# Designing a minibinder against an archaeal tRNA-binding domain-containing protein

Target, a tRNA-binding domain-containing protein from Archaea: MHFENLNLRVGKINAVKDHSNADRLYVISVDLGKISRDLQIVSGIREFYTKEELLGKNIIVLVNLESAVFRGIESNGMLLAADFSGDISLLTANGSSQGDRVFIENMNLDSEEEKITFEDWKKIKLTTLNNKVKLDNLFLKTDNEEVITDKEVSDGCNIQ

Starting minibinder: SREEELEDELFDLAFDAPDPEDFKAAVKRRFSPEEQRIVLEALLREQGLDAAGLSAEELFAKAEEIYERIRFFLRGR

Computed backbone of the complex, before any changes:
């Protein structure tokens, strides 16, 4: 399992709804450009962000994760966030367009986009440094910029 | 319904538990053995998993895998 097996993309949140059966969850619709205009994601960020803060926000999405069902609603990807001190900070790339690939130096961008499991994802350890995101000594980036946290976070936070 | 209320409680226990041992303990503390089977089977069914013929230990083992999804992918840590 290598980082290039992850299909990480910039997305823009185009709708946020309360999950009718779980007080701590949102059902989020993400625009990923040509990849998908309306990817449905269930996310546990409701305690940390209002709908107003989320709508129109650029975020980083793991798009090739196996689907899951949470309290009756299907989730077809995952938003990436830093976990710090009982709070979270969403990852973002505000100068990038929906569908843009997130990569590291020397990554093979032509790799196949096979589905991965939750266990596969857990093997990849991303951490923060100066509000940027790294794998070992390589920073996550698009063609335009490095991926950052949307809040100031301590170094060494794990990405979920 | 009563079953839906138990399922809501199970989800909240999973969402709040810091690790699988605390999840298991919380479920055992909150629910009778009969209720445990009801809510854990519902959790597995939601994921398309067959709960028929599973022992209580097997039910908990599979439910802990689903708990890990909740722990790692739906909440901050």
């Amino acid at each position: 399992m290598h980082f290039e097996n992850l299909n990480l993309r910039v997305g823009k949140i185009n709708a946020v709804k309360d999950h009718s059966n779980a007080d701590r969850l949102y059902v989020i619709s993400v625009d990923l450009g040509k990849i998908s205009r309306d990817l449905q994601i269930v996310s546990g960020i409701r305690e940390f962000y209002t709908k107003e803060e989320l709508l129109g926000k650029n975020i980083i999405v793991l798009v090739n994760l196996e689907s899951a069902v949470f309290r009756g609603i299907e989730s077809n990807g995952m938003l990436l966030a830093a976990d710090f001190s009982g709070d979270i900070s969403l990852l973002t790339a505000n100068g990038s367009s929906q569908g843009d690939r997130v990569f590291i130096e020397n990554m093979n961008l032509d790799s196949e986009e096979e589905k991965i499991t939750f266990e596969d994802w857990k093997k990849i350890k991303l951490t923060t440094l100066n509000n940027k995101v790294k794998l070992d000594n390589l920073f996550l980036k698009t063609d335009n910029e490095e991926v950052i946290t949307d809040k100031e976070v301590s170094d060494g936070c794990n990405i979920q | 319904s009563r079953e839906e209320e138990l399922e809501d409680e199970l989800f909240d226990l999973a969402f709040d538990a810091p690790d699988p041992e605390d999840f298991k303990a919380a479920v055992k503390r909150r629910f009778s053995p009969e209720e445990q089977r009801i809510v854990l089977e519902a959790l597995l069914r939601e994921q398309g998993l067959d709960a028929a013929g599973l022992s209580a230990e097997e039910l908990f083992a599979k439910a802990e895998e689903i708990y890990e999804r909740i722990r790692f992918f739906l909440r901050g840590r």

All structures and outcomes described here are model-based predictions, and none has been tested experimentally.

## Trial 1: I70Q+R75P

In silico, I70Q+R75P raised affinity for the target over the starting design. In binder helix 4, Q70 kept the packing that isoleucine had made on target F70 and added a hydrogen bond to the backbone of target V69. In the following loop, R75 had only grazed target G44, whereas P75 packed on target I45, A81 and I88, a nonpolar patch suited to a compact ring. Either edit could have supplied the gain, and the pair became the parent sequence.

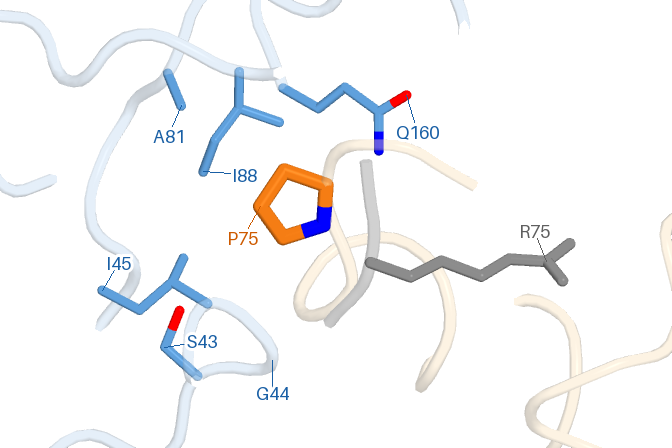
R75P beside target I45, A81 and I88, with the old side chain in gray, the new one in orange and target residues in blue. Dashes in these pictures mark polar contacts in a single prediction; the text goes by what most predictions agree on, which may be fewer bonds.

## Trial 2: E4Q

The modelled interface after E4Q was about as stable as before. E4, in binder helix 1, had only brushed target R71, and glutamine made similarly faint contact with target N21 and R71. The negative charge at this peripheral position apparently contributed little, and the parent sequence kept E4.

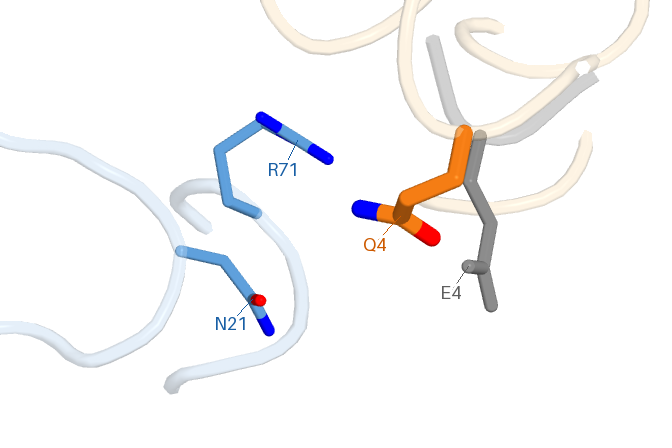
E4Q with target N21 and R71.

## Trial 3: E4L+E7V

In the E4L+E7V variant, predicted recognition of the target was poorer than in the parent sequence. L4 had no steady target contact, and the short V7 barely reached target R71, with which E7 had formed a salt bridge. Further along helix 1, binder F11 lost its packing on target A22, L25 and F70. The cost could not be assigned to one edit, and both were dropped.

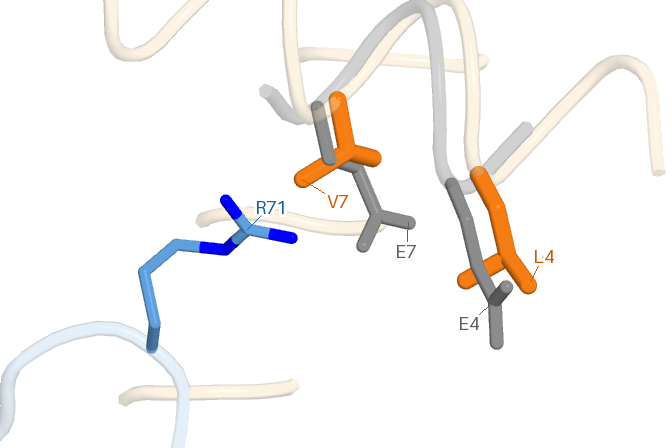
E4L and E7V with target R71.

## Trial 4: E46A

In silico, E46A sharply lowered affinity for the target. From binder helix 3, E46 had packed on target V69, R71 and G72 and hydrogen-bonded to the backbone of the last two. A carboxylate is a good acceptor for the exposed amides of such a loop. Alanine could offer neither the bonds nor the reach, and retained only a slight touch on target V69. E46 stayed.

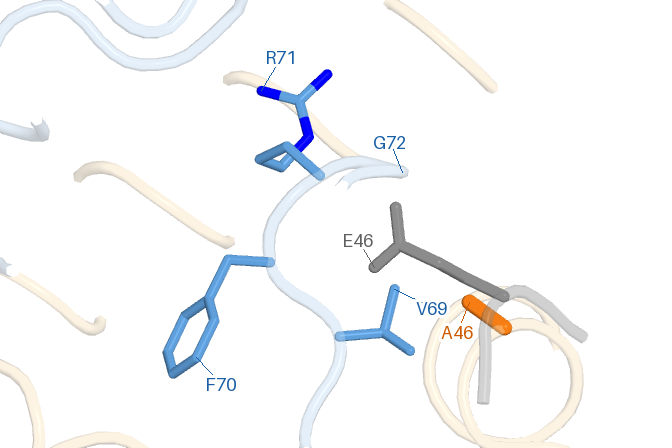
E46A against target V69, F70, R71 and G72.

## Trial 5: E7M+R69M

The interface after E7M+R69M was predicted to be more stable. M7 traded the salt bridge with target R71 for packing on the same residue, whose long side chain offers a nonpolar flank. In binder helix 4, M69 preserved the contact R69 had made with target F118 and also packed on target A68. Flexible, uncharged side chains seemed to suit these surfaces, although their contributions were not separated. Both methionines entered the parent sequence.

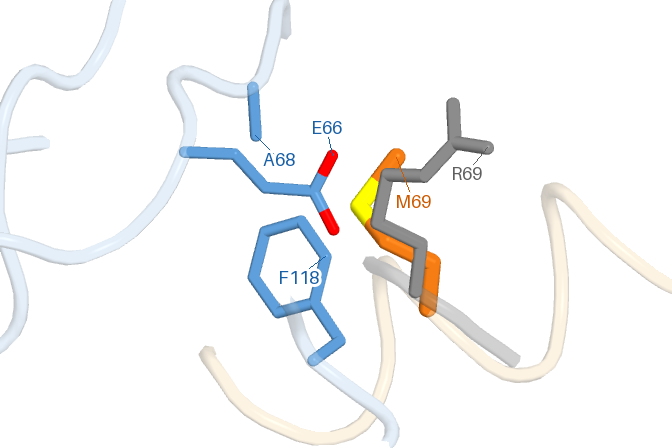
R69M near target E66, A68 and F118.

## Trial 6: D8F+R77V

In the D8F+R77V variant, computed recognition of the target was far poorer than in the parent sequence. F8 packed on target N21 but gave up the salt bridge from D8 to target R71. At the binder's C terminus, V77 lost the faint contact of R77 with target D83. Binder E46 now paired with target R71 and lost its hydrogen bonds to the backbone of target R71 and G72. That rearrangement may explain the penalty, though neither edit was tried alone. Both were rejected.

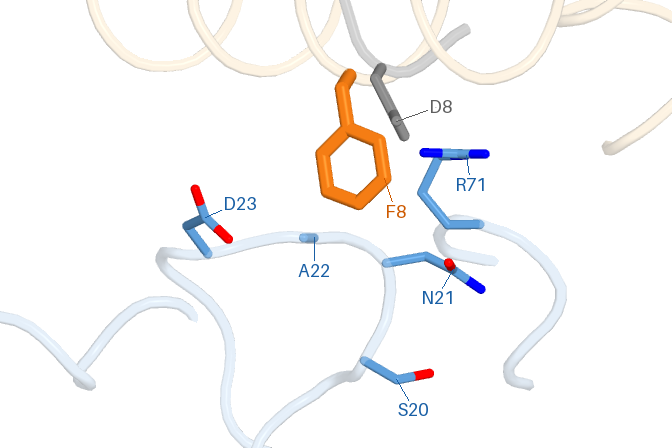
D8F among target S20, N21, A22, D23 and R71.

## Trial 7: A14V

In silico, A14V increased affinity for the target. Neither alanine nor valine at this helix 1 position made steady contact with the target, and the only new interaction was packing of binder Q47 on target V69. The larger side chain may have adjusted how the binder's helices sat together, but the contacts did not establish a cause. V14 was carried forward.

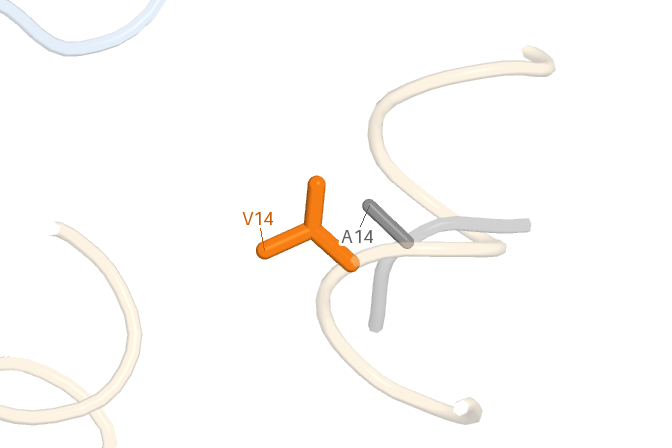
A14V, with no target residue close enough to be drawn.

## Trial 8: M69I

The modelled interface after M69I was much less stable. Isoleucine still packed on target F118 but no longer on target A68. Elsewhere, binder F11 lost target L25, binder Q47 lost its packing on target V69, and the salt bridge from binder R77 to target E47 disappeared. Hydrophobicity alone was evidently insufficient, and a shorter, β-branched side chain probably fitted less well than methionine. M69 was retained.

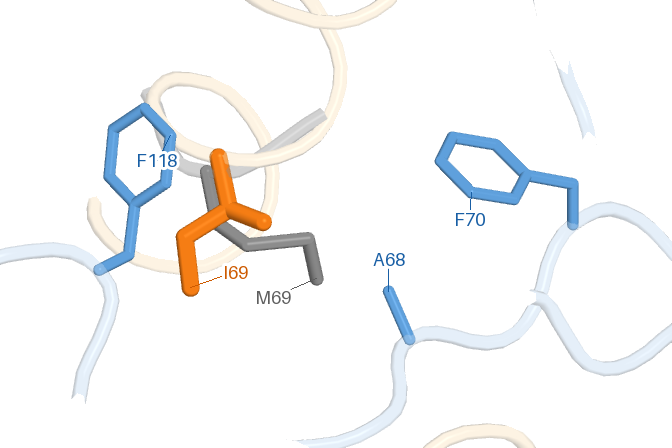
M69I with target A68, F70 and F118.

## Trial 9: E68T+Q70L

In the E68T+Q70L variant, predicted recognition of the target roughly equalled that of the parent sequence. In helix 4, T68 lost the marginal contact of E68 with target K122, while L70 packed on target F70 without glutamine's hydrogen bond to target V69. Binder F11 also lost much of its packing, and binder F15 gained target A22. The contacts did not explain why these losses cost so little, and the two edits may have offset each other. Neither was adopted.

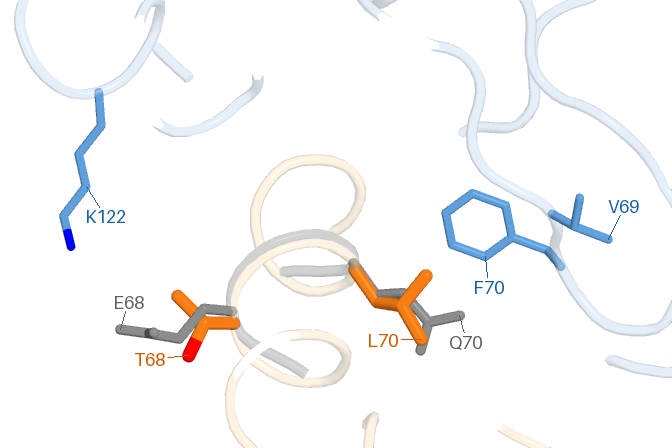
E68T and Q70L with target V69, F70 and K122.

## Trial 10: Q47D+L74K

In silico, Q47D+L74K greatly weakened binding to the target. The complex could not be placed with confidence, so no new contacts could be read from it. Previously, Q47 in helix 3 had packed on target V69 and hydrogen-bonded to its backbone, while L74 in the terminal loop had lightly touched target L25, G44 and Q160. Each edit introduced a charge beside nonpolar target surface, and either could have been responsible. The parent sequence was unchanged.

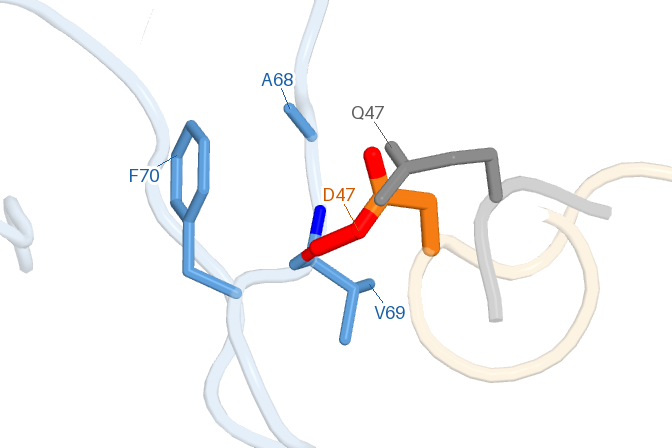
Q47D with target A68, V69 and F70.

## Trial 11: Q47D

The interface after Q47D alone was predicted to be far less stable. Aspartate barely reached target V69 and lost the backbone hydrogen bond, probably because it is shorter than glutamine and lacks its amide donor. Binder F73 also came off target F118, and binder P75 off target A81. This edit was thus enough for a large penalty, leaving the effect of L74K unresolved. Q47 stayed.

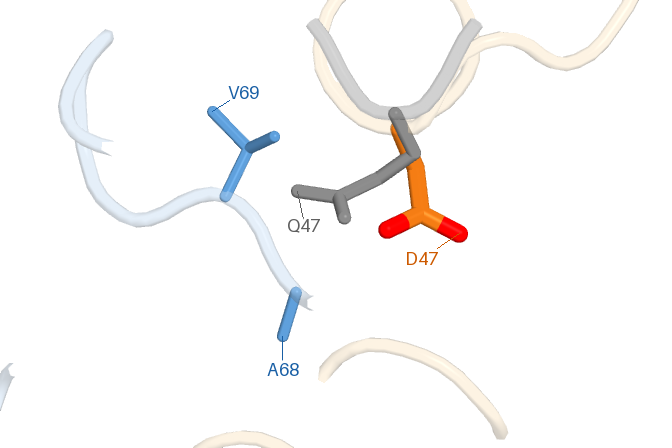
Q47D beside target A68 and V69.

## Trial 12: F73Q

In the F73Q variant, modelled recognition of the target fell far below that of the parent sequence. At the end of helix 4, F73 had packed among target A68, F70, M78 and F118, with a backbone-to-backbone hydrogen bond to target G44. Glutamine kept only the packing on target F70. A slim polar side chain was presumably a poor substitute for an aromatic ring in this hydrophobic pocket, and the edit was discarded.

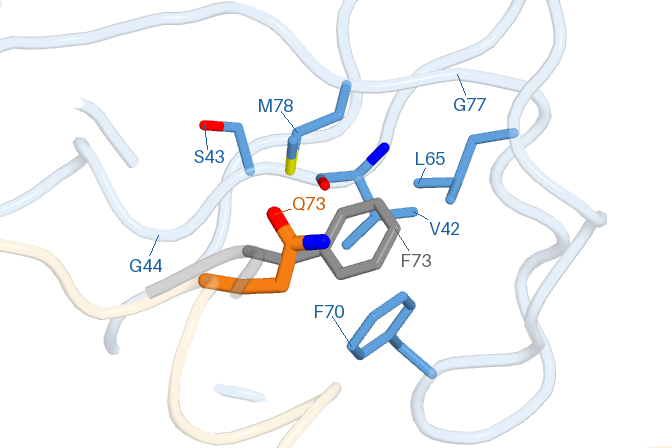
F73Q among target V42, S43, G44, L65, F70, G77 and M78.

## Trial 13: E4M

In silico, E4M reduced affinity for the target substantially. Methionine lost the slight contact of E4 with target R71, and binder M7 stopped packing on that arginine. These modest changes did not account well for so large an effect. Since glutamine had been tolerated and leucine had appeared in a poorer variant, this position may prefer a polar residue. E4 was kept.

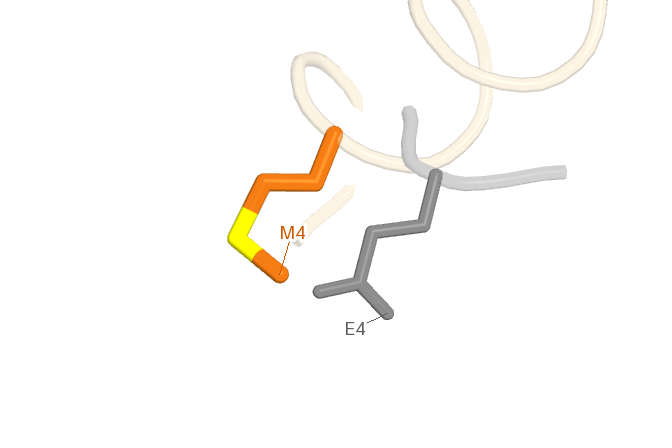
E4M, with no target residue near enough to be shown.

## Trial 14: M7E+M69R

The computed interface after M7E+M69R was much less stable. This reversal of trial 5, now in the presence of V14, restored the salt bridge from E7 to target R71, and R69 packed on both target A68 and F118. However, binder F11 lost target F70, binder Q47 lost its packing on target V69, and binder R77 lost its salt bridge with target E47. Reaching the same neighbors was apparently not enough. The methionines remained, again supported only as a pair.

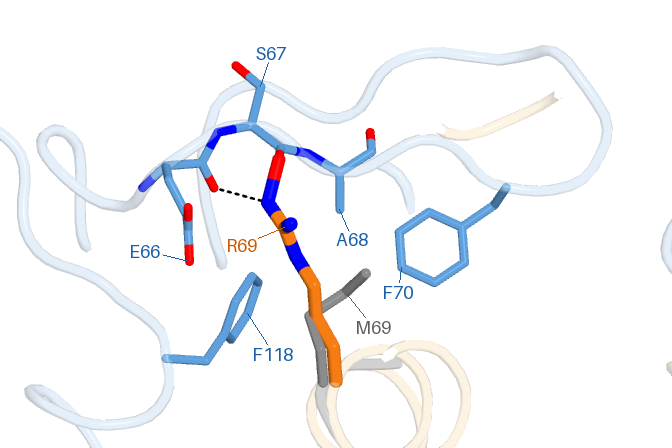
M69R with target E66, S67, A68, F70 and F118.

## Trial 15: L74F

In the L74F variant, predicted recognition of the target improved over the parent sequence. Leucine had only skimmed target L25, G44 and Q160, whereas phenylalanine packed on target L25 and F70. The larger ring probably filled space left open on the hydrophobic surface also used by binder F11. With no other contacts gained or lost, local packing was the simplest explanation. F74 joined the parent sequence.

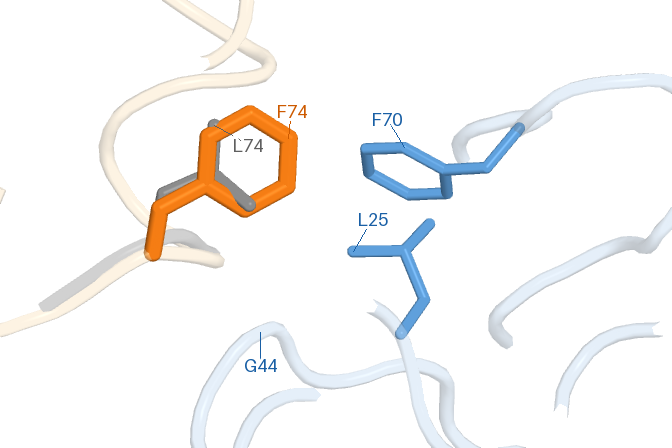
L74F with target L25, G44 and F70.

## Trial 16: F11Y+F73N

In silico, F11Y+F73N caused a large drop in affinity for the target. In helix 1, F11 had packed on target A22, L25, F70 and R71, but tyrosine kept only the arginine. N73 retained target G44 and F70 and added a hydrogen bond to the backbone of target V42, yet lost target A68, M78 and F118. As with F73Q, a polar residue likely underfilled the pocket, although the tyrosine hydroxyl may have contributed too. Neither edit was kept.

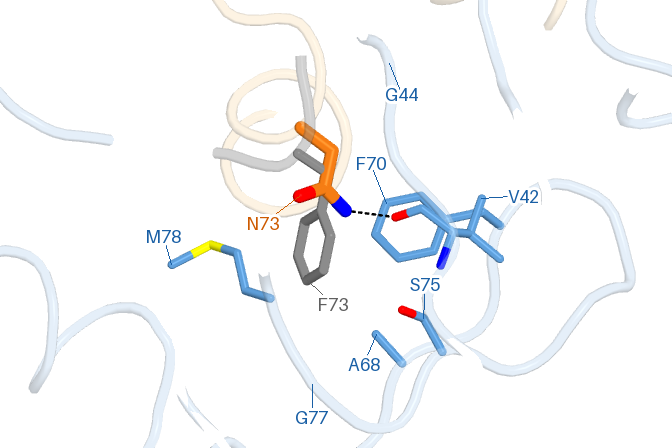
F73N among target V42, G44, A68, F70, S75, G77 and M78.

## Trial 17: G76K

The interface after G76K was predicted to be considerably less stable. Lysine preserved the backbone hydrogen bond that G76 had made to target D83, but formed no salt bridge with it. Nearby, binder F74 lost target F70 and binder R71 lost its backbone hydrogen bond to target Q160. Glycine may have permitted a loop conformation that was harder to adopt with a side chain present. G76 was retained.

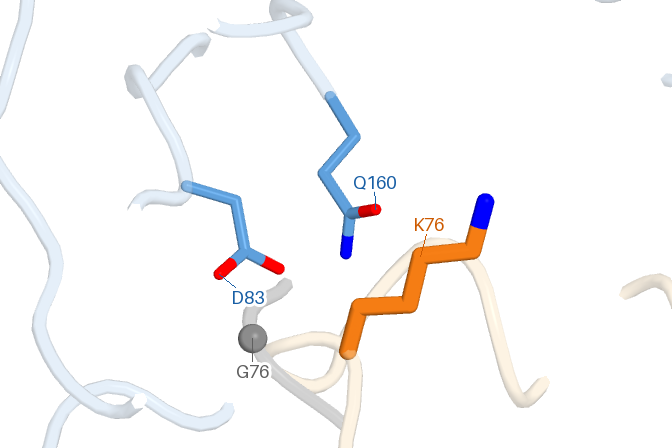
G76K with target D83 and Q160, the old binder laid onto the new pose.

## Trial 18: F74P

In the F74P variant, computed recognition of the target was much poorer than in the parent sequence. Proline lost the packing on target L25 and F70 and found no steady contact in its place. The pose shifted, and binder M7, F11 and F15 each lost packing. Proline had sat comfortably at position 75, but here it removed a large ring and probably constrained the backbone unfavorably. F74 stayed.

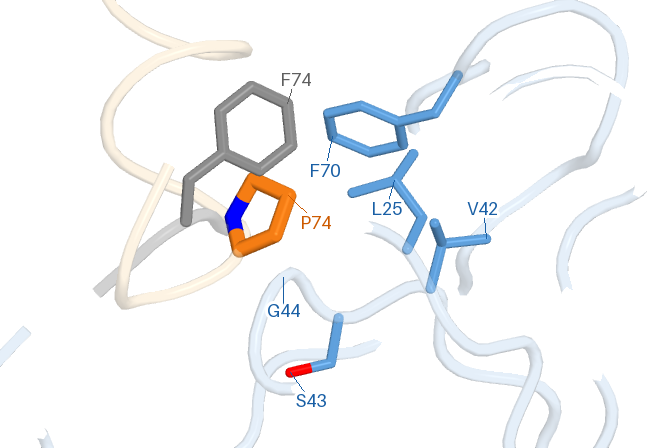
F74P with target L25, V42, S43, G44 and F70.

## Trial 19: E46R

In silico, E46R lowered affinity for the target by a wide margin. Arginine lost glutamate's packing and its hydrogen bonds to the backbone of target R71 and G72, and it placed a positive charge close to target R71. Repulsion may have added to the cost, but E46A had suggested that losing the glutamate was damaging in itself. The edit was rejected.

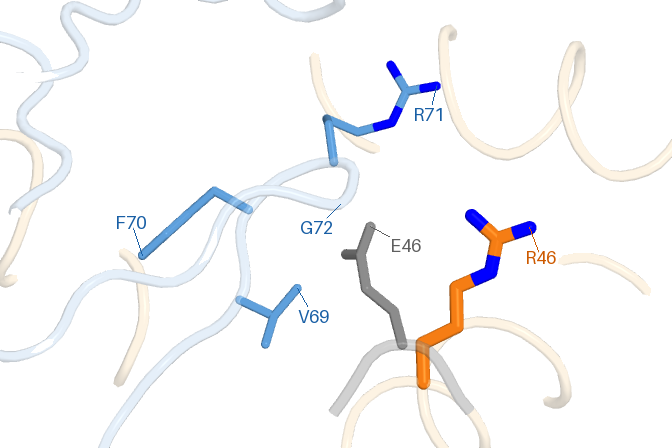
E46R against target V69, F70, R71 and G72.

## What the predictions favor for this target

The best design came from trial 15 and carried E7M+A14V+R69M+I70Q+L74F+R75P. Its interface was modelled with confidence, and it was predicted to bind far better than the starting design.

Final minibinder: SREEELMDELFDLVFDAPDPEDFKAAVKRRFSPEEQRIVLEALLREQGLDAAGLSAEELFAKAEEIYEMQRFFFPGR

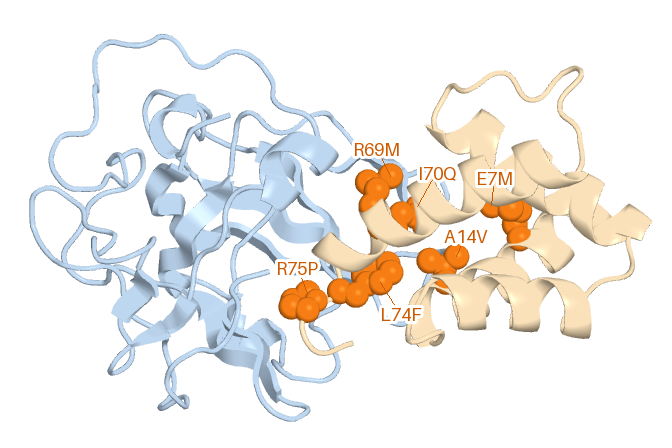
The final complex, with the target in pale blue, the binder in pale orange and side chains that differ from the start as orange spheres.

The predictions favored a hydrophobic center built around target F70. Binder F73 filled the pocket lined by target A68, F70, M78 and F118, while binder F74 and F11 covered target L25 and F70. Binder position 69 did better with a long, flexible methionine than with isoleucine. P75 lay on target I45, A81 and I88, although it was introduced only together with Q70.

The target loop from V69 to G72 called for polar partners with enough reach to bond to its backbone, namely binder E46 and Q47. Target R71 was held by packing from binder M7 and a salt bridge from D8, while binder D12 and D16, neither of them varied, paired with target R24. Valine was preferred to alanine at binder position 14 despite making no steady target contact.

The changes to avoid in the binder were polar residues at 73, proline at 74, lysine in place of G76, aspartate at 47, alanine or arginine at 46, and methionine at 4. Added hydrophobicity was not favored everywhere, and its clearest predicted benefit came where a larger ring reached nonpolar target surface that leucine had left poorly covered.